The target is ferrous iron transport protein A from Chloroflexota.

Target sequence: MNDVLNQTFPLSQAASGQTVRLARIEAGKKLKHRLTELGLTPGVSLTVIQDNGGPLLVSVRDSRVALGRGMADKMFVVGD

Starting nanobody, numbered sequentially along the chain: EVQLVESGGGLVQAGGSLRLSCVASGITISDHEMAWYRQPPGNERDWVATIEGSSTYYADSVKGRFTVSRDNAKNTLYLQMNSLEPEDTATYYCWDFVDQIWGQGTLVTVSS

Here is the predicted structure of the unmutated complex.
Amino acid sequence: MNDVLNQTFPLSQAASGQTVRLARIEAGKKLKHRLTELGLTPGVSLTVIQDNGGPLLVSVRDSRVALGRGMADKMFVVGD
Amino acid sequence: EVQLVESGGGLVQAGGSLRLSCVASGITISDHEMAWYRQPPGNERDWVATIEGSSTYYADSVKGRFTVSRDNAKNTLYLQMNSLEPEDTATYYCWDFVDQIWGQGTLVTVSS
């Protein structure tokens, strides 16, 4: 696979309106478990609703979740 | 089971200072990304400040005036508010990004 096509980046760098797919979470067991309970697991699609410099508001499976910048920095996504 | 309880609000003159506290139970706050929000009268809740690990983030309107911190031994989140302005009048809420839960709020009124 071409590395450019599979390149991941932190969710915190996604643009408002962008749809991405969660590739991995680089966090400890507790945070991973909590993100899983919110529906945020590898393979899921996310859409960034709002990014006004503060918390990131995302849409996942018809629900909206507010993510702190620190959480978003640990969630790695791919475009498309 | 998770509870966040804010305190420390009150009436303060413009230019003054106030420190808010948020005591957490049911979680260890050092493990969670935490924030302060505020709701001015008749308006929606606005983000104020976030703390996660050693990182802190601030809304432009409070940068240089407000400081978020925590005391892990007391499981307590703080917001130090300096150079207060009447526009800072609001109910201030503690927020836990991990559990997606609010505290009950503490009212801050800044008079001119």

All structures and outcomes here are model predictions, and none has been checked by experiment.

## Candidate 1: E33G + F97Y

With E33G + F97Y, predicted binding is greatly reduced relative to the starting design. The binder's E33, in CDR1, hydrogen bonds to the backbone of target R69, G70 and M71, while its F97, in CDR3, rests against target P55, A66, L67, G68 and M71. Glycine removes the first side chain and tyrosine adds a hydroxyl to the second. The pair cannot be docked reliably, and either swap could be responsible.

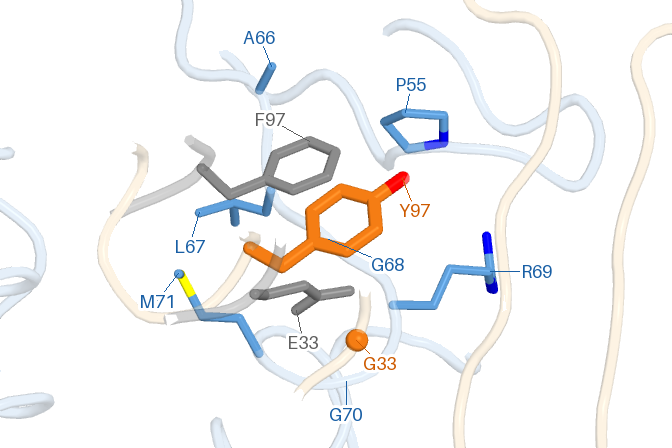
E33G + F97Y near target P55 and A66 to M71, with old side chains in gray, new ones in orange and target residues in blue. These views use one predicted model apiece and draw its polar contacts as dashes; the description keeps to bonds found in a majority of the models.

## Candidate 2: V98F

V98F is predicted to bind much more weakly. The small CDR3 valine sits against target R34 on a helix. A rigid phenyl ring may be hard to accommodate in this setting, though the modelled complex is too uncertain to show why.

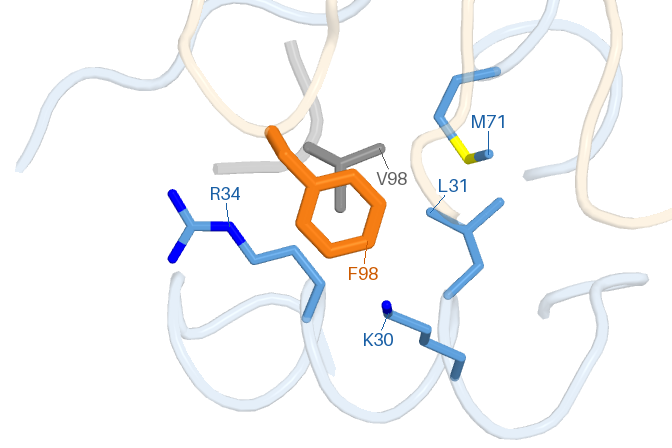
V98F beside target K30, L31, R34 and M71.

## Candidate 3: Y57K + F97K

Predicted affinity falls sharply with Y57K + F97K, and no dependable binding mode emerges. The binder loses the CDR2 ring that leans on target R69 as well as the F97 ring. Lysine plausibly suits neither site, bringing positive charge near an arginine in one case and onto a largely nonpolar patch in the other.

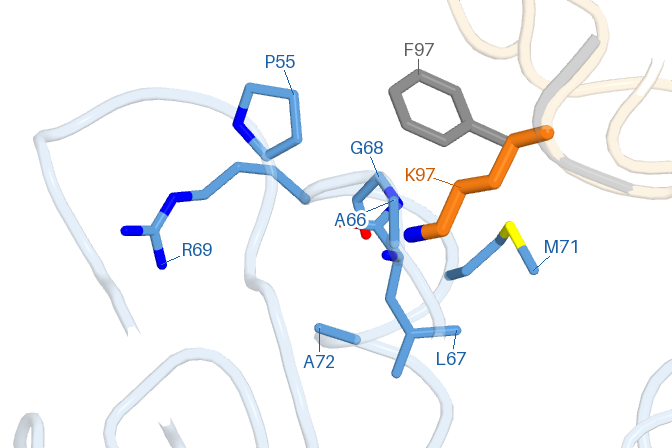
F97K laid onto the earlier design's pose, near target P55, A66 to R69 and M71.

## Candidate 4: H32Y + E33D

H32Y + E33D weakens predicted binding. In CDR1, tyrosine replaces a histidine that hydrogen bonds to target K30, and aspartate shortens the acid that reaches the target backbone. Either could disturb these polar contacts, but the variant's placement is unclear.

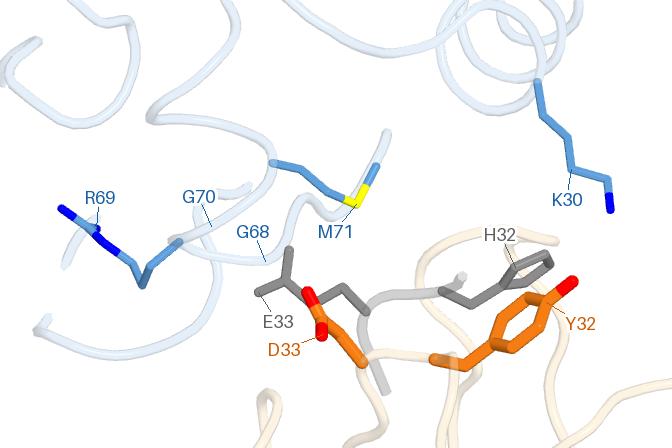
H32Y + E33D with target K30 and G68 to M71.

## Candidate 5: D99I

Predicted binding is reduced by D99I. The CDR3 aspartate forms a salt bridge with target R34, which isoleucine cannot do. Losing that charge pair is a likely cost in this design, although there is no reliable structure to confirm it.

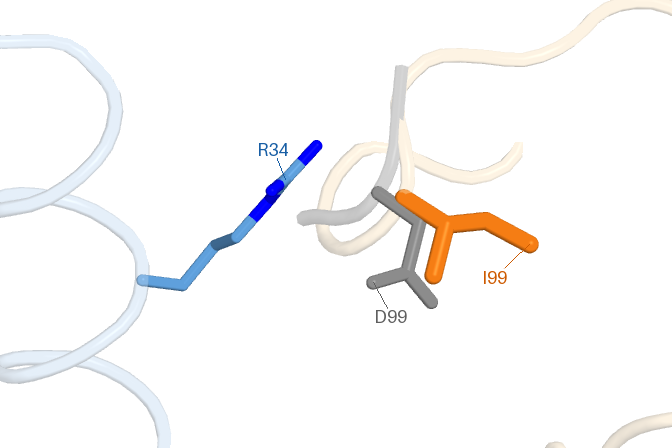
D99I next to target R34.

## Candidate 6: Y57W

Y57W is predicted to bind more tightly, and it becomes the working design. Both the old and new rings lie against target R69. Tryptophan offers a broader, electron-rich face, which probably makes a better partner for the arginine's long side chain and positive charge.

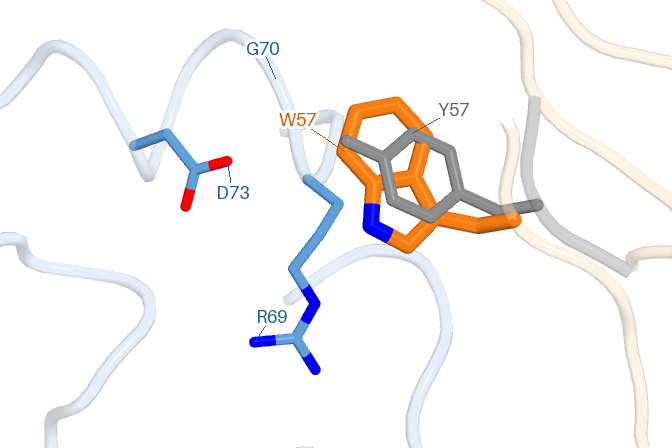
Y57W with target R69, G70 and D73.

## Candidate 7: V98W

Adding V98W to the working design makes predicted binding far weaker. Where valine touches target R34, tryptophan also reaches K30 and L31, and its backbone hydrogen bonds to R34.

The whole binder shifts, however. Its D31 gains a salt bridge to target K30, its E33 meets M71 and its Y37 meets G54. Meanwhile, E33 loses its hydrogen bond to the target's R69 backbone, and framework W47 leaves target G54 and P55. Those losses seem to outweigh the gains.

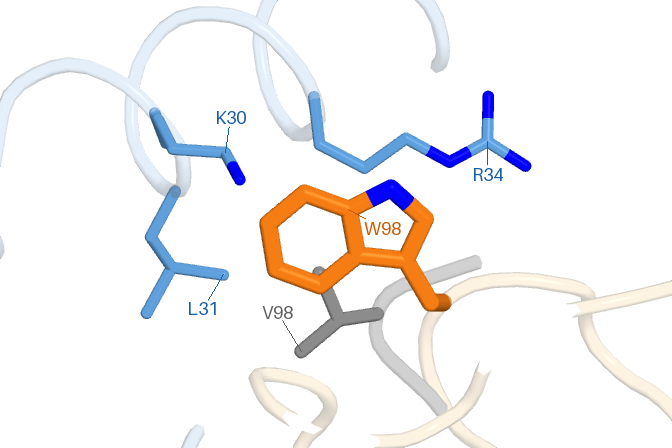
V98W against target K30, L31 and R34.

## Candidate 8: F97L + D99N

For F97L + D99N, predicted affinity drops steeply and the docking becomes uncertain. Leucine shrinks the side chain covering target P55, L67, G68 and M71, and asparagine removes the charge that pairs with target R34. Both may contribute.

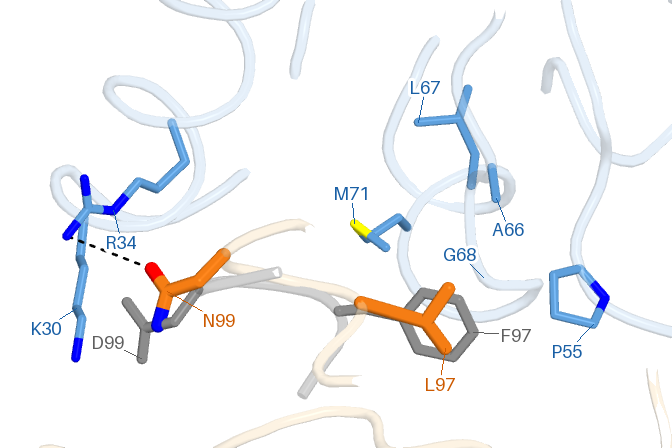
F97L + D99N near target R34, P55, A66 to G68 and M71.

## Candidate 9: E33D

E33D alone greatly reduces predicted binding, leaving no convincing pose. Glutamate reaches the backbone of target R69, G70 and M71 at the start of a helix, where exposed NH groups typically welcome a carboxylate. Aspartate has the same charge but is one carbon shorter, so reach and geometry appear to matter here.

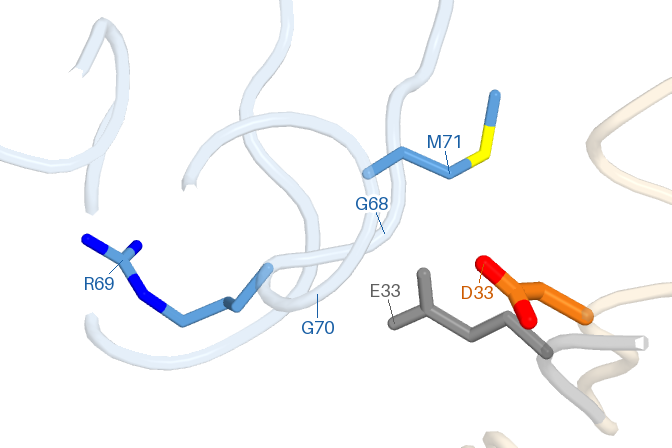
E33D beside target G68 to M71.

## Candidate 10: W57H

Predicted binding is weaker with W57H. The smaller histidine gives up tryptophan's contact with target R69 and only grazes G53. Binder E33 also loses its close fit against target G70, suggesting that a large ring at position 57 helps seat its neighbors.

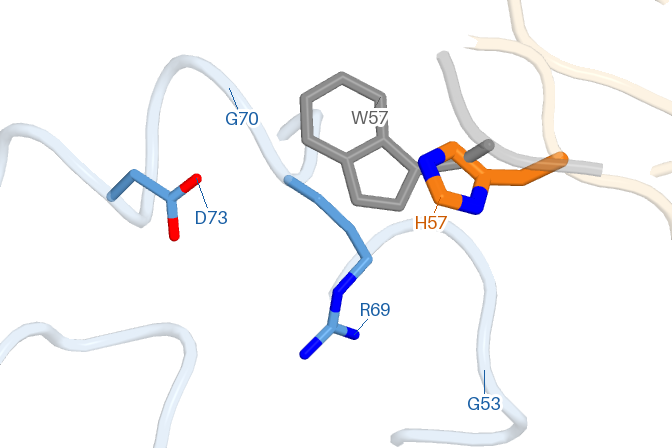
W57H with target G53, R69, G70 and D73.

## Candidate 11: E52Q + Q100R

With E52Q + Q100R, predicted affinity rises substantially, and both swaps join the working design. In CDR3, Q100 only brushes target A66, whereas arginine lies against target L38 and hydrogen bonds to the A66 backbone. Its long chain can supply nonpolar contact and a hydrogen bond donor together.

In CDR2, glutamine gives up E52's salt bridge to target K74 and makes only slight contact with G70. The new arginine contacts are an appealing explanation for the gain, but neither swap is tried alone.

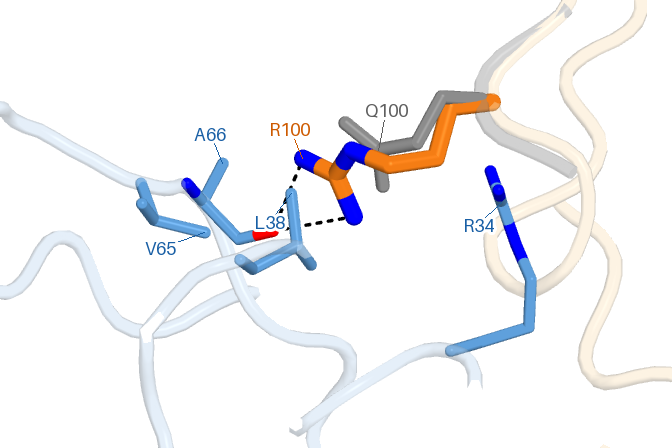
Q100R with target R34, L38, V65 and A66.

## Candidate 12: E33Y + W57F

E33Y + W57F is predicted to bind far more weakly, with no trustworthy placement on the target. Tyrosine puts a bulky ring where the carboxylate meets the target backbone, and phenylalanine offers less surface to target R69 and G70. Both run against the earlier trends at these positions.

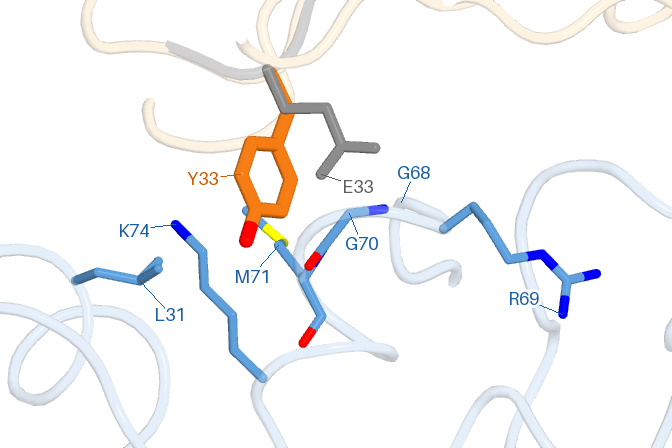
E33Y laid onto the earlier design's pose, near target L31, G68 to M71 and K74.

## Candidate 13: E33D + R100V

Predicted binding is again much reduced with E33D + R100V. Valine's side chain cannot reproduce arginine's reach to target L38 and its hydrogen bond to A66. The pose is unresolved, and since E33D is very costly alone, this says little about position 100.

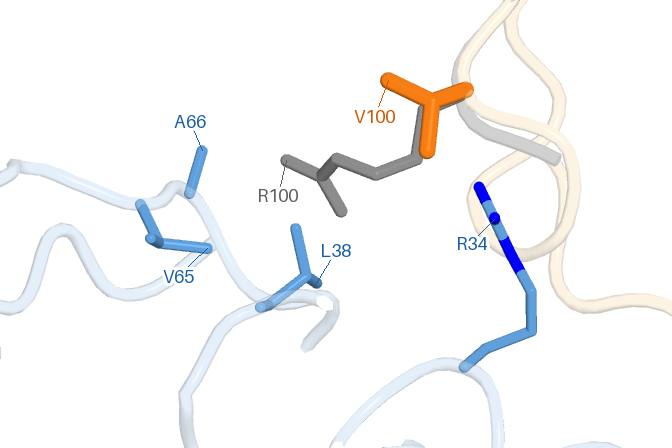
R100V laid onto the earlier design's pose, near target R34, L38, V65 and A66.

## Candidate 14: V98W + D99I

V98W + D99I improves predicted binding and is carried into the working design. Valine, by now resting on target M71, gives way to a tryptophan that lies against target K30 and L31 and hydrogen bonds through its backbone to R34. Binder D31 regains its salt bridge to K30.

Each swap lowered predicted affinity alone in an earlier design. This time D99 is already only skimming target R34, as isoleucine does, so there is no salt bridge to lose. The tryptophan also fits without the earlier losses at binder E33 and W47. That could reflect I99, the swaps at 52 and 100, or both.

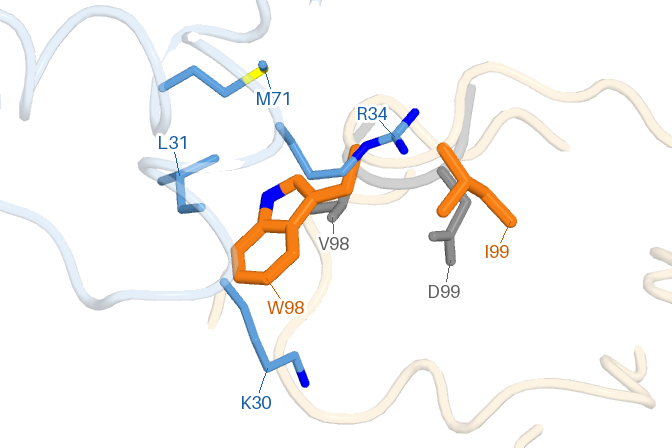
V98W + D99I with target K30, L31, R34 and M71.

## Candidate 15: F97L

Predicted affinity falls a long way with F97L. Phenylalanine spans target P55, L67, G68 and M71, but leucine keeps only P55. Binder W98 picks up contact with M71, apparently without making up the difference. Being hydrophobic seems insufficient at a site that suits a broad, flat ring.

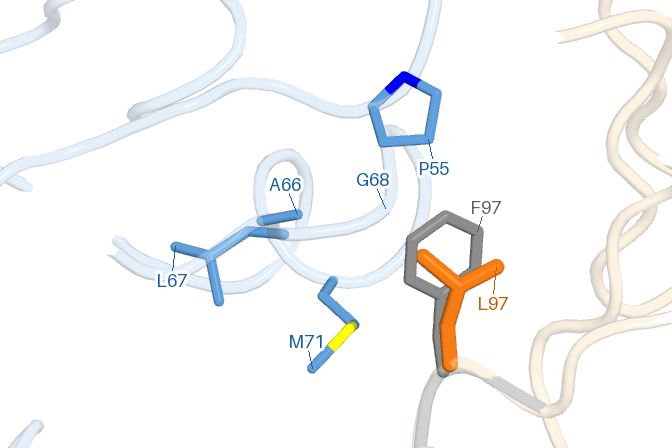
F97L beside target P55, A66 to G68 and M71.

## Candidate 16: E33S + R100Y

E33S + R100Y makes predicted binding much weaker, and the binder adopts a different pose. The hydrogen bonds to target R69, G70 and M71 disappear, and S33 instead pairs backbone to backbone with target R64. Y100 contacts target A66 and bonds to its backbone, but lacks arginine's contact with L38. Losing the glutamate may be what frees the binder to move.

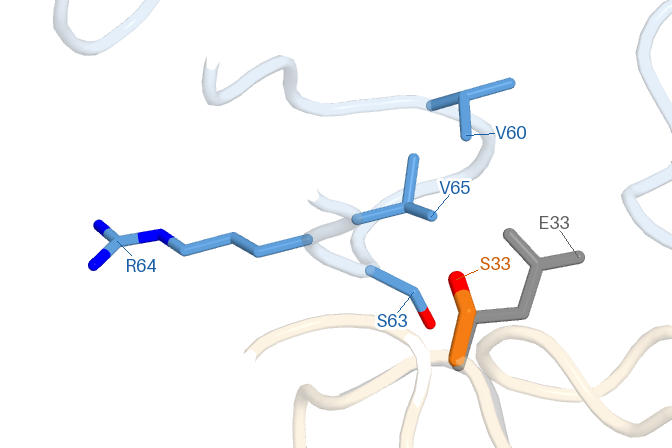
E33S near target V60, S63, R64 and V65, with the old binder laid onto the new pose.

## Candidate 17: W57Y + I99L

Predicted binding is greatly reduced by W57Y + I99L. Tyrosine stays against target R69 and adds a hydrogen bond to D73, but loses tryptophan's contact with G70. Leucine, like isoleucine, hardly meets target R34. The direction fits the earlier preference for W57, though these modest contact changes do not explain the size of the drop.

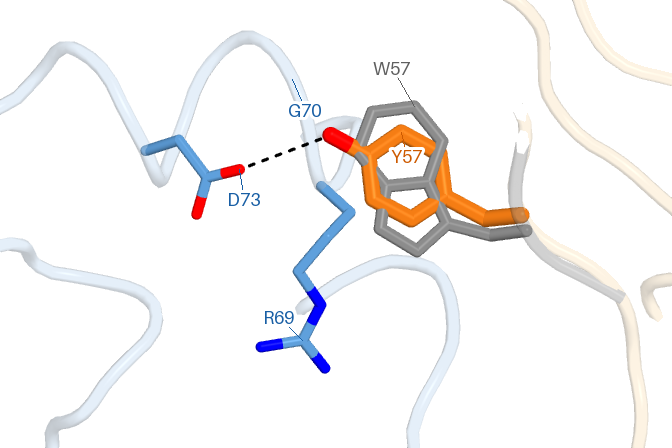
W57Y with target R69, G70 and D73.

## Candidate 18: F97L + W98L

F97L + W98L is predicted to bind much more weakly and yields no reliable complex. CDR3 loses both the ring over the target's P55 to M71 patch and the ring against target K30 and L31. F97L is already damaging alone, so the cost of W98L is unknown.

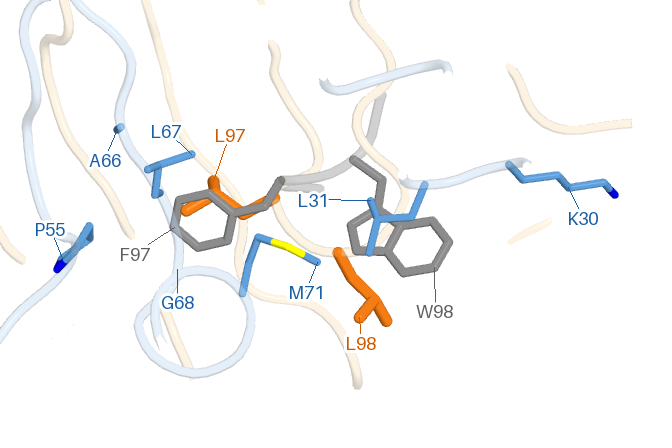
F97L + W98L near target K30, L31, P55, A66 to G68 and M71.

## Candidate 19: D31N + F97M

With D31N + F97M, predicted affinity falls sharply. Neutral asparagine loses the salt bridge to target K30 and finds no lasting partner. Methionine retains target P55 and G68 but not L67 or M71. Binder H32 gains a hydrogen bond to K30 and W98 reaches M71, yet these seem to be poor substitutes.

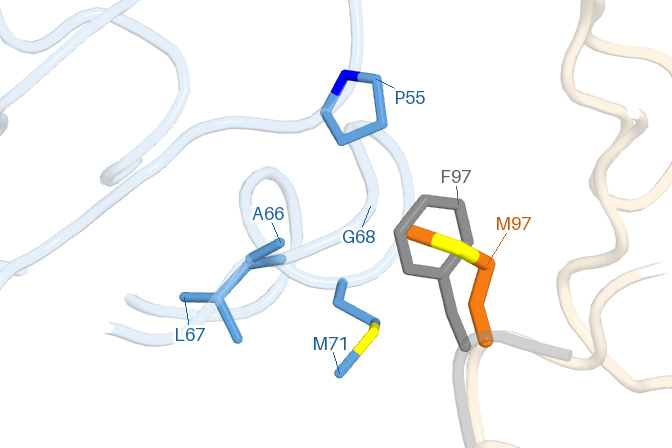
F97M beside target P55, A66 to G68 and M71.

## What the target favors

The best design is candidate 14, carrying E52Q + Y57W + V98W + D99I + Q100R. It has a confidently modelled interface and is predicted to bind much more tightly than the starting nanobody.

Final sequence: EVQLVESGGGLVQAGGSLRLSCVASGITISDHEMAWYRQPPGNERDWVATIQGSSTWYADSVKGRFTVSRDNAKNTLYLQMNSLEPEDTATYYCWDFWIRIWGQGTLVTVSS

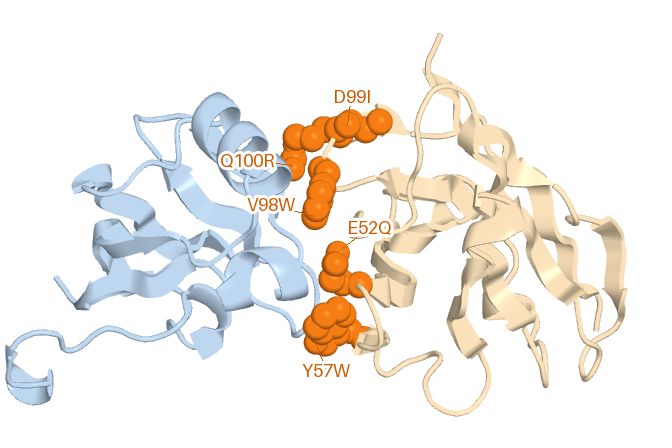
The final complex, with the target in pale blue, the binder in pale orange and side chains that differ from the start as orange spheres.

The predictions favor keeping two original binder residues above all: E33, an acid long enough to reach the backbone of target R69 to M71, and F97, a flat nonpolar ring over target P55, L67, G68 and M71. Every candidate that changes either has weaker predicted binding, and even the conservative E33D and F97L are costly alone.

Around that core, they favor tryptophan at binder position 57 against target R69 and G70, with framework W47 remaining on the target's G53 to P55 loop and an acid at 31 pairing with target K30. A long hydrogen bond donor, R100, suits target L38 and the A66 backbone, though its benefit is only seen together with Q52. W98 fits against target K30 and L31, but is favored only in the company of I99, Q52 and R100.

The changes to avoid, according to the predictions, are shortening or replacing E33, shrinking the rings at 57 and 97, and adding bulk at 98 when it pulls E33 and W47 away from their target contacts.